Mutating a minibinder against an InsQ/TnpB family endonuclease

The target is an RNA-guided endonuclease of the InsQ/TnpB family from Campylobacterales, possibly a single domain of it: MLLTYKYKLYKSKKTKHIDELINIACSIYNHCIALHKRYYKLYGKSLNKLKLQKHITKLKKLEKCKQWNNLGSQAIQQITERIDNAYKKFFKRLGGLPSFKKRIKYKSFTLKGSVGYKIKDNIISLNGYDYKFSKNQVIKANDKIKTITIKRDNLGSFYICVSLETNAKNRITTGKSVGIDFGLKTFLTLSDNTTINSPLIYLKSLKELKAKQRKLSS

The starting binder is an 89-residue minibinder: DERLDELAERYDELLEEAEEEFREIAEESGDKSDEELEDLLEVELFDLMMDFMDEVFDDIDDFDEFFEELFDEMFDVMDEVLKEYRRDR

Every structure here is computed, and the effect of each mutation is inferred from those predictions rather than measured.

The first candidate makes F66Q, F67Q and F75W in the binder's third helix, where the phenylalanines rest against the target's Tyr202, Phe100 and Arg38, respectively. In a word, the predicted effect is neutral, so the starting design remains the reference, the best design so far. The binder shifts, with Gln66 meeting the target's Leu200 and Ile201, Gln67 still on Phe100, and Trp75 covering Leu35 as well as Arg38. The mutations may be individually tolerated, or gains and losses may cancel.

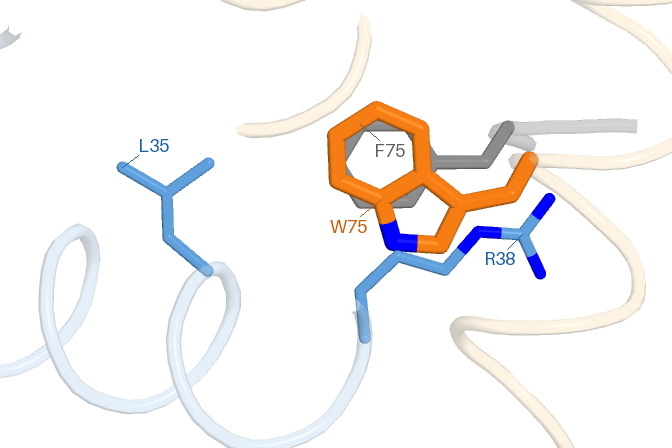
F75W beside the target's Leu35 and Arg38, with the old side chain gray, the new one orange and target residues blue. The close-ups each come from a single predicted structure, whose polar contacts are dashed; the text goes by what most predictions agree on, which may be fewer bonds.

The next candidate combines E42P, F57V and F75I. Glu42, in the second helix, hydrogen-bonds to the target's His31 and His55, the loop residue Phe57 holds the target's Lys102 through backbone and side chain, and Phe75 lies on Arg38. When these mutations enter the reference, predicted binding declines sharply. The complex cannot be modelled reliably, so there are no new contacts to read. Proline, which disrupts helices, is a plausible but unproven cause.

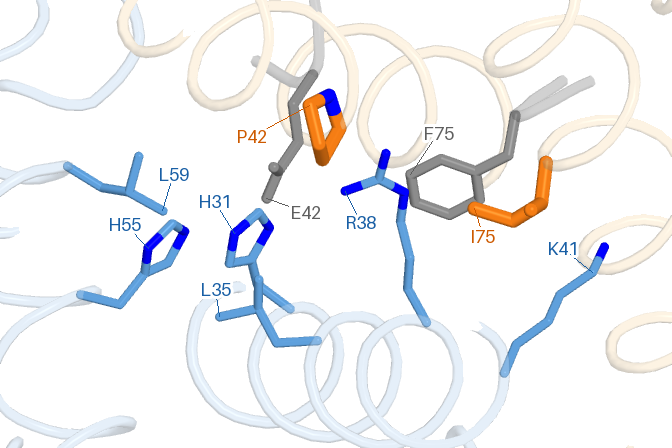
E42P and F75I with the target's His31, Leu35, Arg38 and His55.

E42F alone replaces that histidine-binding glutamate with an aromatic ring. This variant is predicted to bind far less strongly than the reference. Phe42 settles against the target's His31, Ala34, Leu35 and Arg38, but cannot make the hydrogen bonds. The binder moves, and its Asp64 loses a salt bridge to the target's Lys37. With these neighbours, the added packing apparently fails to repay the losses.

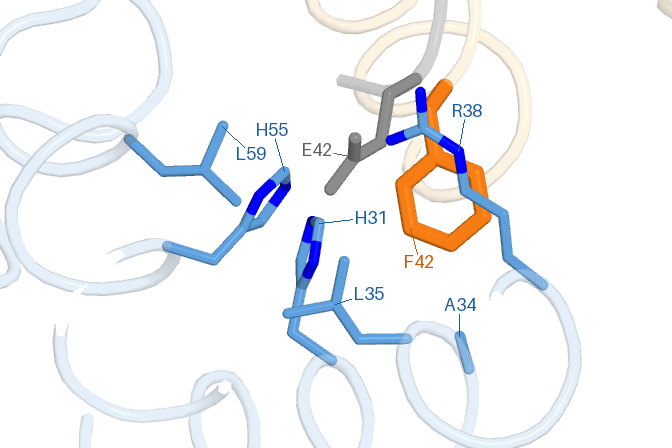
E42F among the target's His31, Ala34, Leu35, Arg38 and His55.

F67H changes the third-helix ring that lies on the target's Phe100. After this mutation, the binder likely binds as before. His67 keeps the contact, while salt bridges elsewhere are gained and lost. Since glutamine also reaches Phe100, this position does not seem to require phenylalanine.

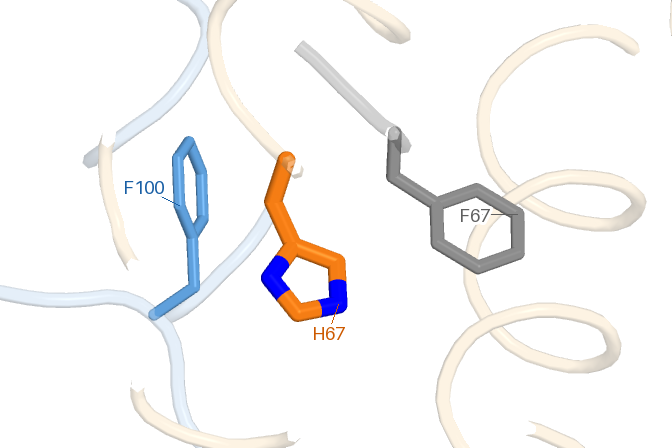
F67H next to the target's Phe100.

F75G removes the side chain lying along the target's Arg38. The one-word summary of the prediction is worse. Gly75 only grazes the arginine, and the binder's Asp64 and Phe67 lose their hold on the target's Phe100. A broad ring probably helps by covering arginine's long, flat-ended side chain, and glycine may also loosen the helix.

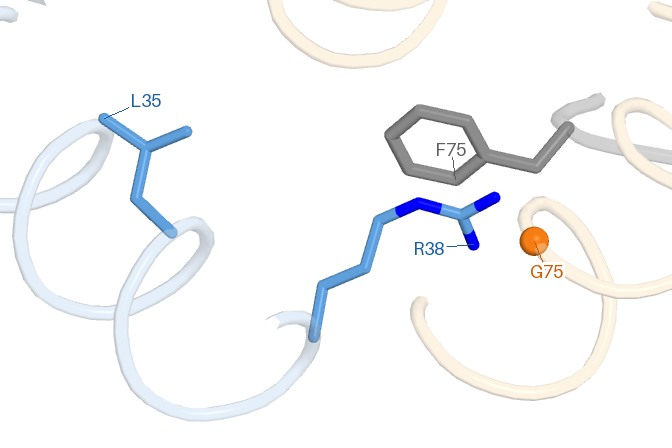
F75G near the target's Leu35 and Arg38.

E9L, E42L and F66Y come together. Glu9, in the first helix, has no lasting target contact, Glu42 bonds to the two target histidines, and Phe66 touches Tyr202. With these in the reference, modelled binding falls steeply. Leu9 stays unengaged, Tyr66 meets the target's Leu200 and Leu203, and Leu42 merely brushes Leu35, Arg38 and His55. Giving up hydrogen bonds for so little packing could explain the drop, though the mutations are not separated.

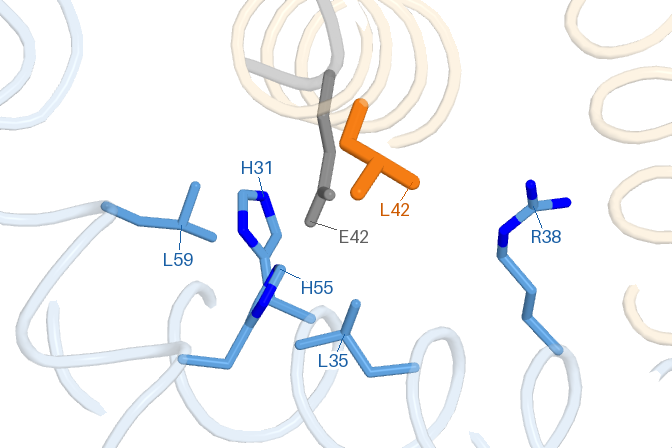
E42L with the target's His31, Leu35, Arg38 and His55.

M50Q replaces a second-helix methionine that rests against the target's Ser27 and Asn30. The variant is predicted to bind more strongly and becomes the new reference. Gln50 hydrogen-bonds to Asn30 and leans on the target's Arg103. The binder also repositions, bringing its Leu4 against the target's Pro199 and Tyr202, and its Asp5 into a hydrogen bond with Tyr202. Glutamine is about as long as methionine, but its amide likely suits this polar patch better.

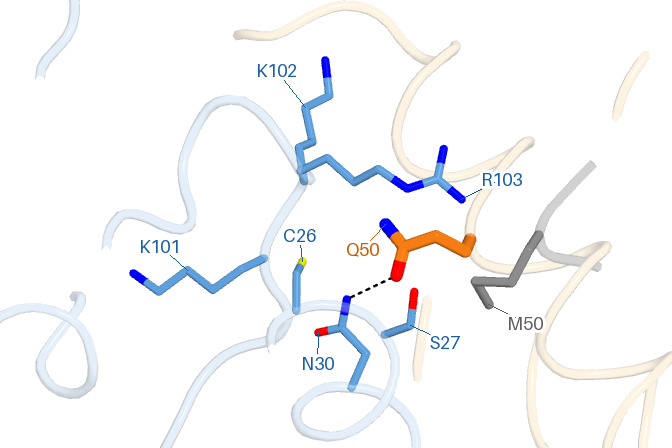
M50Q with the target's Ser27, Asn30, Lys101 and Arg103.

L40Y, D64T and F75I are tried on this new reference. Leu40, in the second helix, touches the target's Leu62. Asp64, in the third, touches Ser99 and hydrogen-bonds to the Phe100 backbone, while Phe75 covers Arg38. After these mutations, the binder likely binds much more loosely. Tyr40 and Thr64 hardly reach their partners, and the binder's Glu42 lets go of His31, although Ile75 contacts Arg38 and Lys41. Weakening several separate footholds may account for the loss.

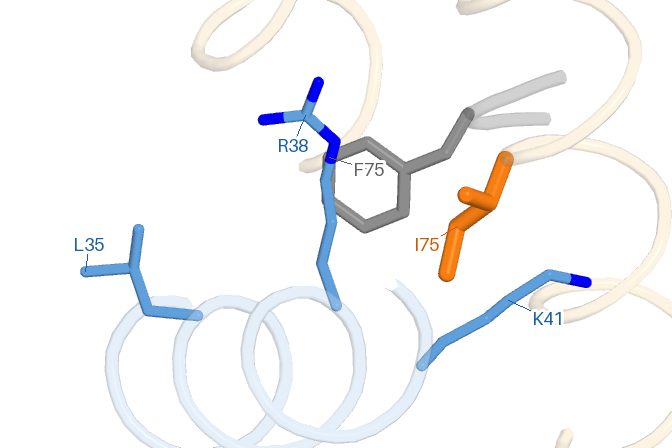
F75I beside the target's Leu35, Arg38 and Lys41.

L7Q, M53F and D79G alter one residue in each helix. Leu7 touches the target's Pro199, Met53 lies against Asn30 and Phe100, and Asp79 forms a salt bridge with Arg38. In a word, the computed result is worse. Phe53 spreads along the target's Phe100, Lys101 and Lys102, but Gln7 and Gly79 find no regular partner. The binder's Leu4, Asp5 and Tyr11 also lose contacts, suggesting that a loosened first helix contributes.

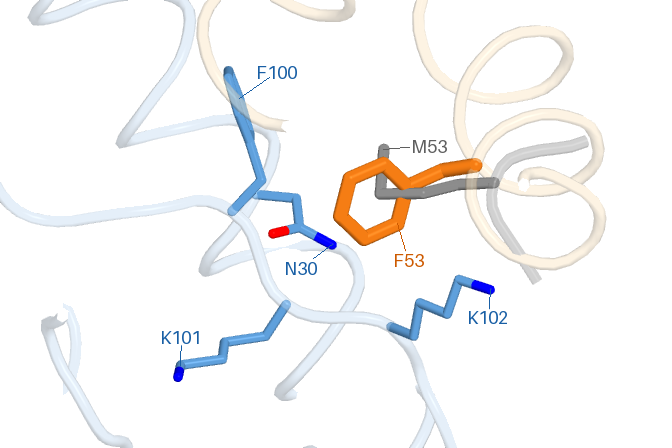
M53F with the target's Asn30, Phe100, Lys101 and Lys102.

The following candidate carries L4G, F67N and E68W. Leu4 sits against the target's Pro199 and Tyr202, Phe67 against Phe100, and Glu68 pairs with Lys37. When these are introduced, predicted binding declines. Asn67 retains Phe100, and Trp68 touches Ala34, Lys37 and Phe100 but cannot form a salt bridge. Gly4 is out of contact, and the binder's Leu7, Tyr11 and Asp12 also lose partners. Either the lost charge pair or the first helix's weaker hold could be responsible.

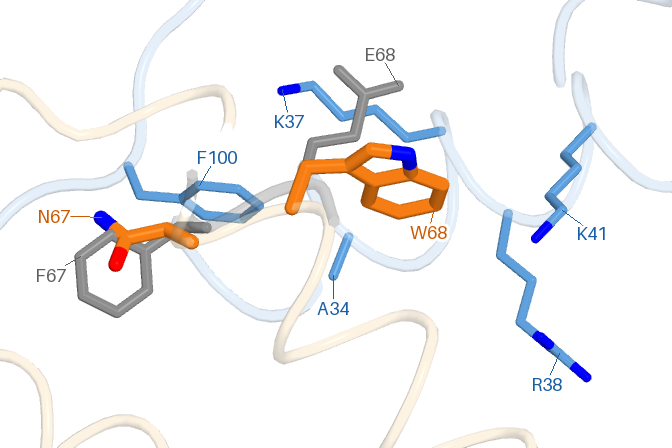
E68W and F67N with the target's Ala34, Lys37 and Phe100.

E42F returns, accompanied by F46M and F63I. Glu42 bonds to the target's His31 and His55, Phe46 lies one helical turn away against His31, Ala34 and Leu35, and Phe63, in the third helix, touches Phe100 and Lys102. This variant is predicted to bind more strongly, and all three mutations join M50Q in the reference. Phe42 covers the target's Ala34, Leu35 and Arg38, Met46 lies along Asn30, His31 and Ala34, and Ile63 has no consistent contact. The binder's Glu38 and Asp39 gain salt bridges to the target's Arg38, but they did so with E42F alone too, so these cannot explain the reversal. Flexible methionine may make room for the new ring, although F63I or the presence of Gln50 could matter as well.

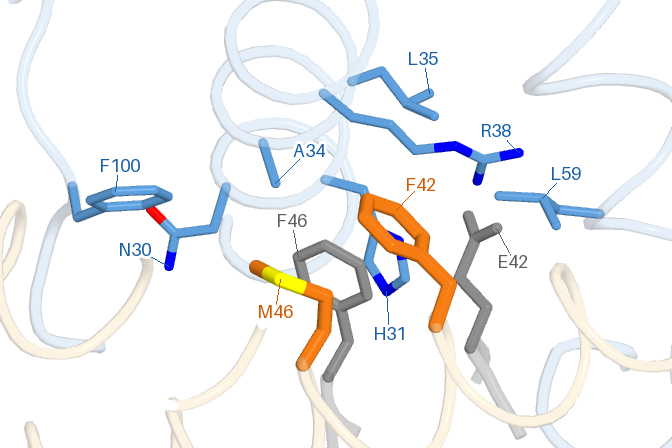
E42F and F46M against the target's Asn30, His31, Ala34, Leu35 and Arg38.

E65M changes a third-helix glutamate that only skims the target's Leu200. After this mutation, the binder likely binds as before, and the reference is kept. Met65 forms no lasting contact, so the position appears peripheral.

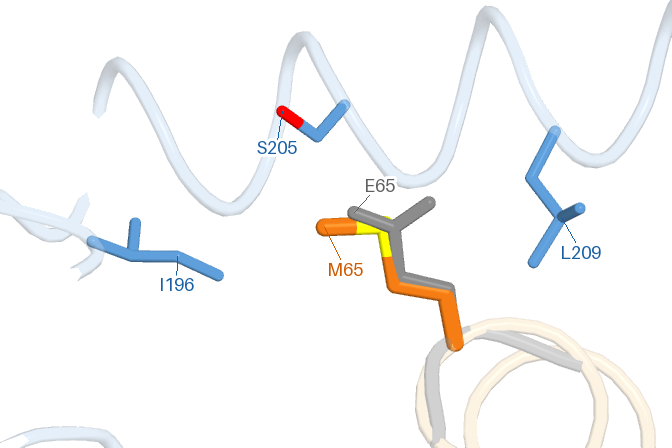
E65M, with the old binder overlaid on the new pose, and the target's Ile196, Ser205 and Leu209.

L4E puts a charge in place of the first-helix leucine touching the target's Asn197 and Pro199. The prediction is best summed up as neutral, and the mutation is not kept. Glu4 makes no regular contact, which suggests that Leu4 is dispensable in this reference and cautions against blaming L4G alone for the earlier decline.

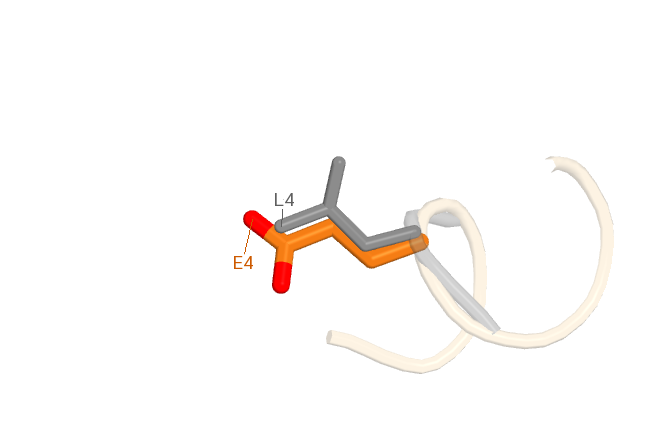
L4E, with the old binder overlaid on the new pose and no target residue near enough to draw.

D1N, D54S and D62E arrive together. Asp1 is free of the target. Asp54, in the second helix, holds the target's Arg103 by a salt bridge and a hydrogen bond to its backbone, and the loop residue Asp62 hydrogen-bonds to Ser198. With these mutations, predicted binding declines. None of the new residues engages the target consistently. Serine lacks the charge to pair with Arg103, and glutamate may be too long for the Ser198 bond, so either loss could matter.

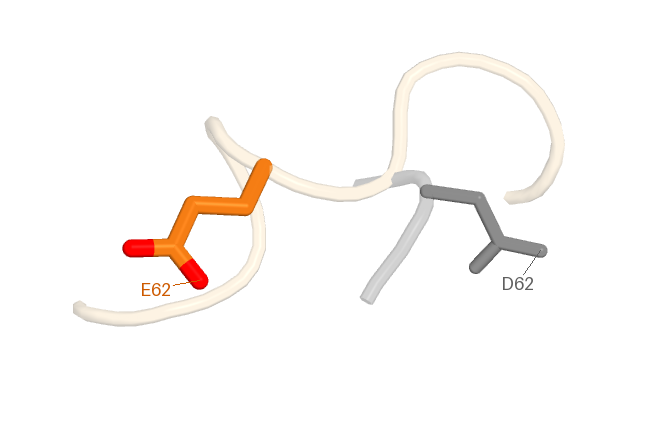
D62E, with the old binder overlaid on the new pose and no target residue near enough to draw.

D62N, F66E and F67I alter the loop and third helix. Asp62 bonds to the target's Ser198, Phe66 rests on Pro199 and Leu203, and Phe67 on Phe100 and Lys102. This variant is predicted to bind less strongly than the reference. Asn62 touches Leu200 instead, Glu66 trades Pro199 for a salt bridge with Lys207, and Ile67 keeps only Phe100. Both candidates that change Asp62 lose the Ser198 bond and fare worse, which hints at its value without isolating it.

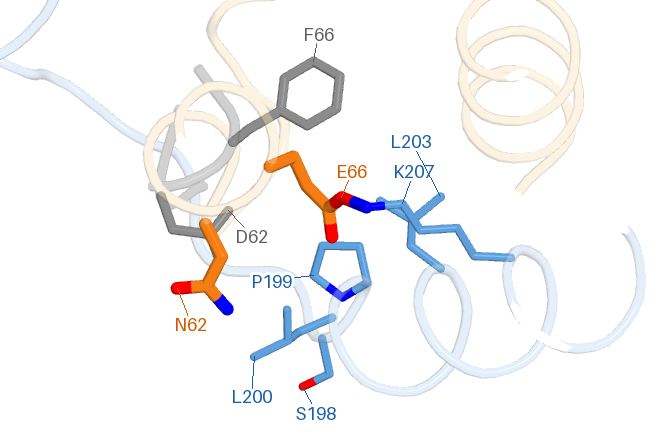
D62N and F66E with the target's Ser198, Pro199, Leu200, Leu203 and Lys207.

The best design overall carries E42F, F46M, M50Q and F63I, and is predicted to bind far better than the start, with a confidently modelled interface: DERLDELAERYDELLEEAEEEFREIAEESGDKSDEELEDLLFVELMDLMQDFMDEVFDDIDDIDEFFEELFDEMFDVMDEVLKEYRRDR

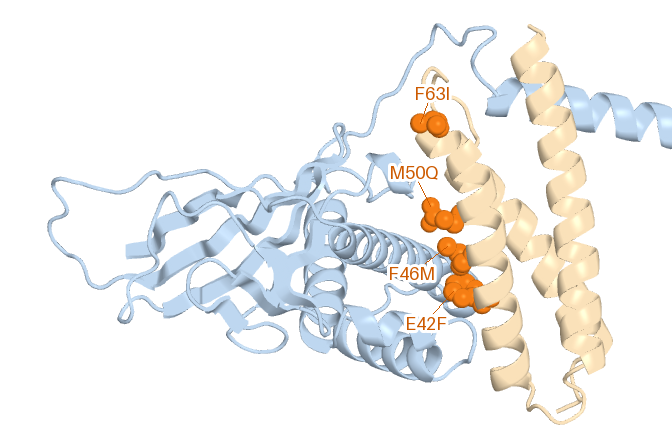
The final complex, with the target pale blue, the binder pale orange and the mutated side chains as orange spheres.

The predictions favor a binder that lays nonpolar side chains along the target helix bearing His31, Ala34, Leu35 and Arg38. Binder positions 42, 46, 71 and 75 carry this contact, with phenylalanine at 42 favored only alongside the other retained mutations, and a large ring preferred at 75. At position 50, they favor glutamine, whose amide bonds to the target's Asn30 and the Lys101 backbone. This is the only gain traced to a single mutation. The binder's Met49, Met53, Phe67 and Phe71 gather around the target's Phe100, with histidine tolerated at 67 in the starting design.

Around this core, the modelled interface answers the target's positive charges with acids: the binder's Glu38 and Asp39 at Arg38, Glu44 and Asp47 at Lys64, Asp54 at Arg103, and Glu68 and Asp72 at Lys37. Asp62 and Asp64 also look worth keeping for their contacts with the target's Ser198 and Ser99, though neither is tested alone. Binder positions 4 and 65 appear permissive. The predictions argue against glycine at 75, against replacing Glu42 on its own with phenylalanine, and, less certainly, against proline or leucine at 42 and giving up several polar contacts at once.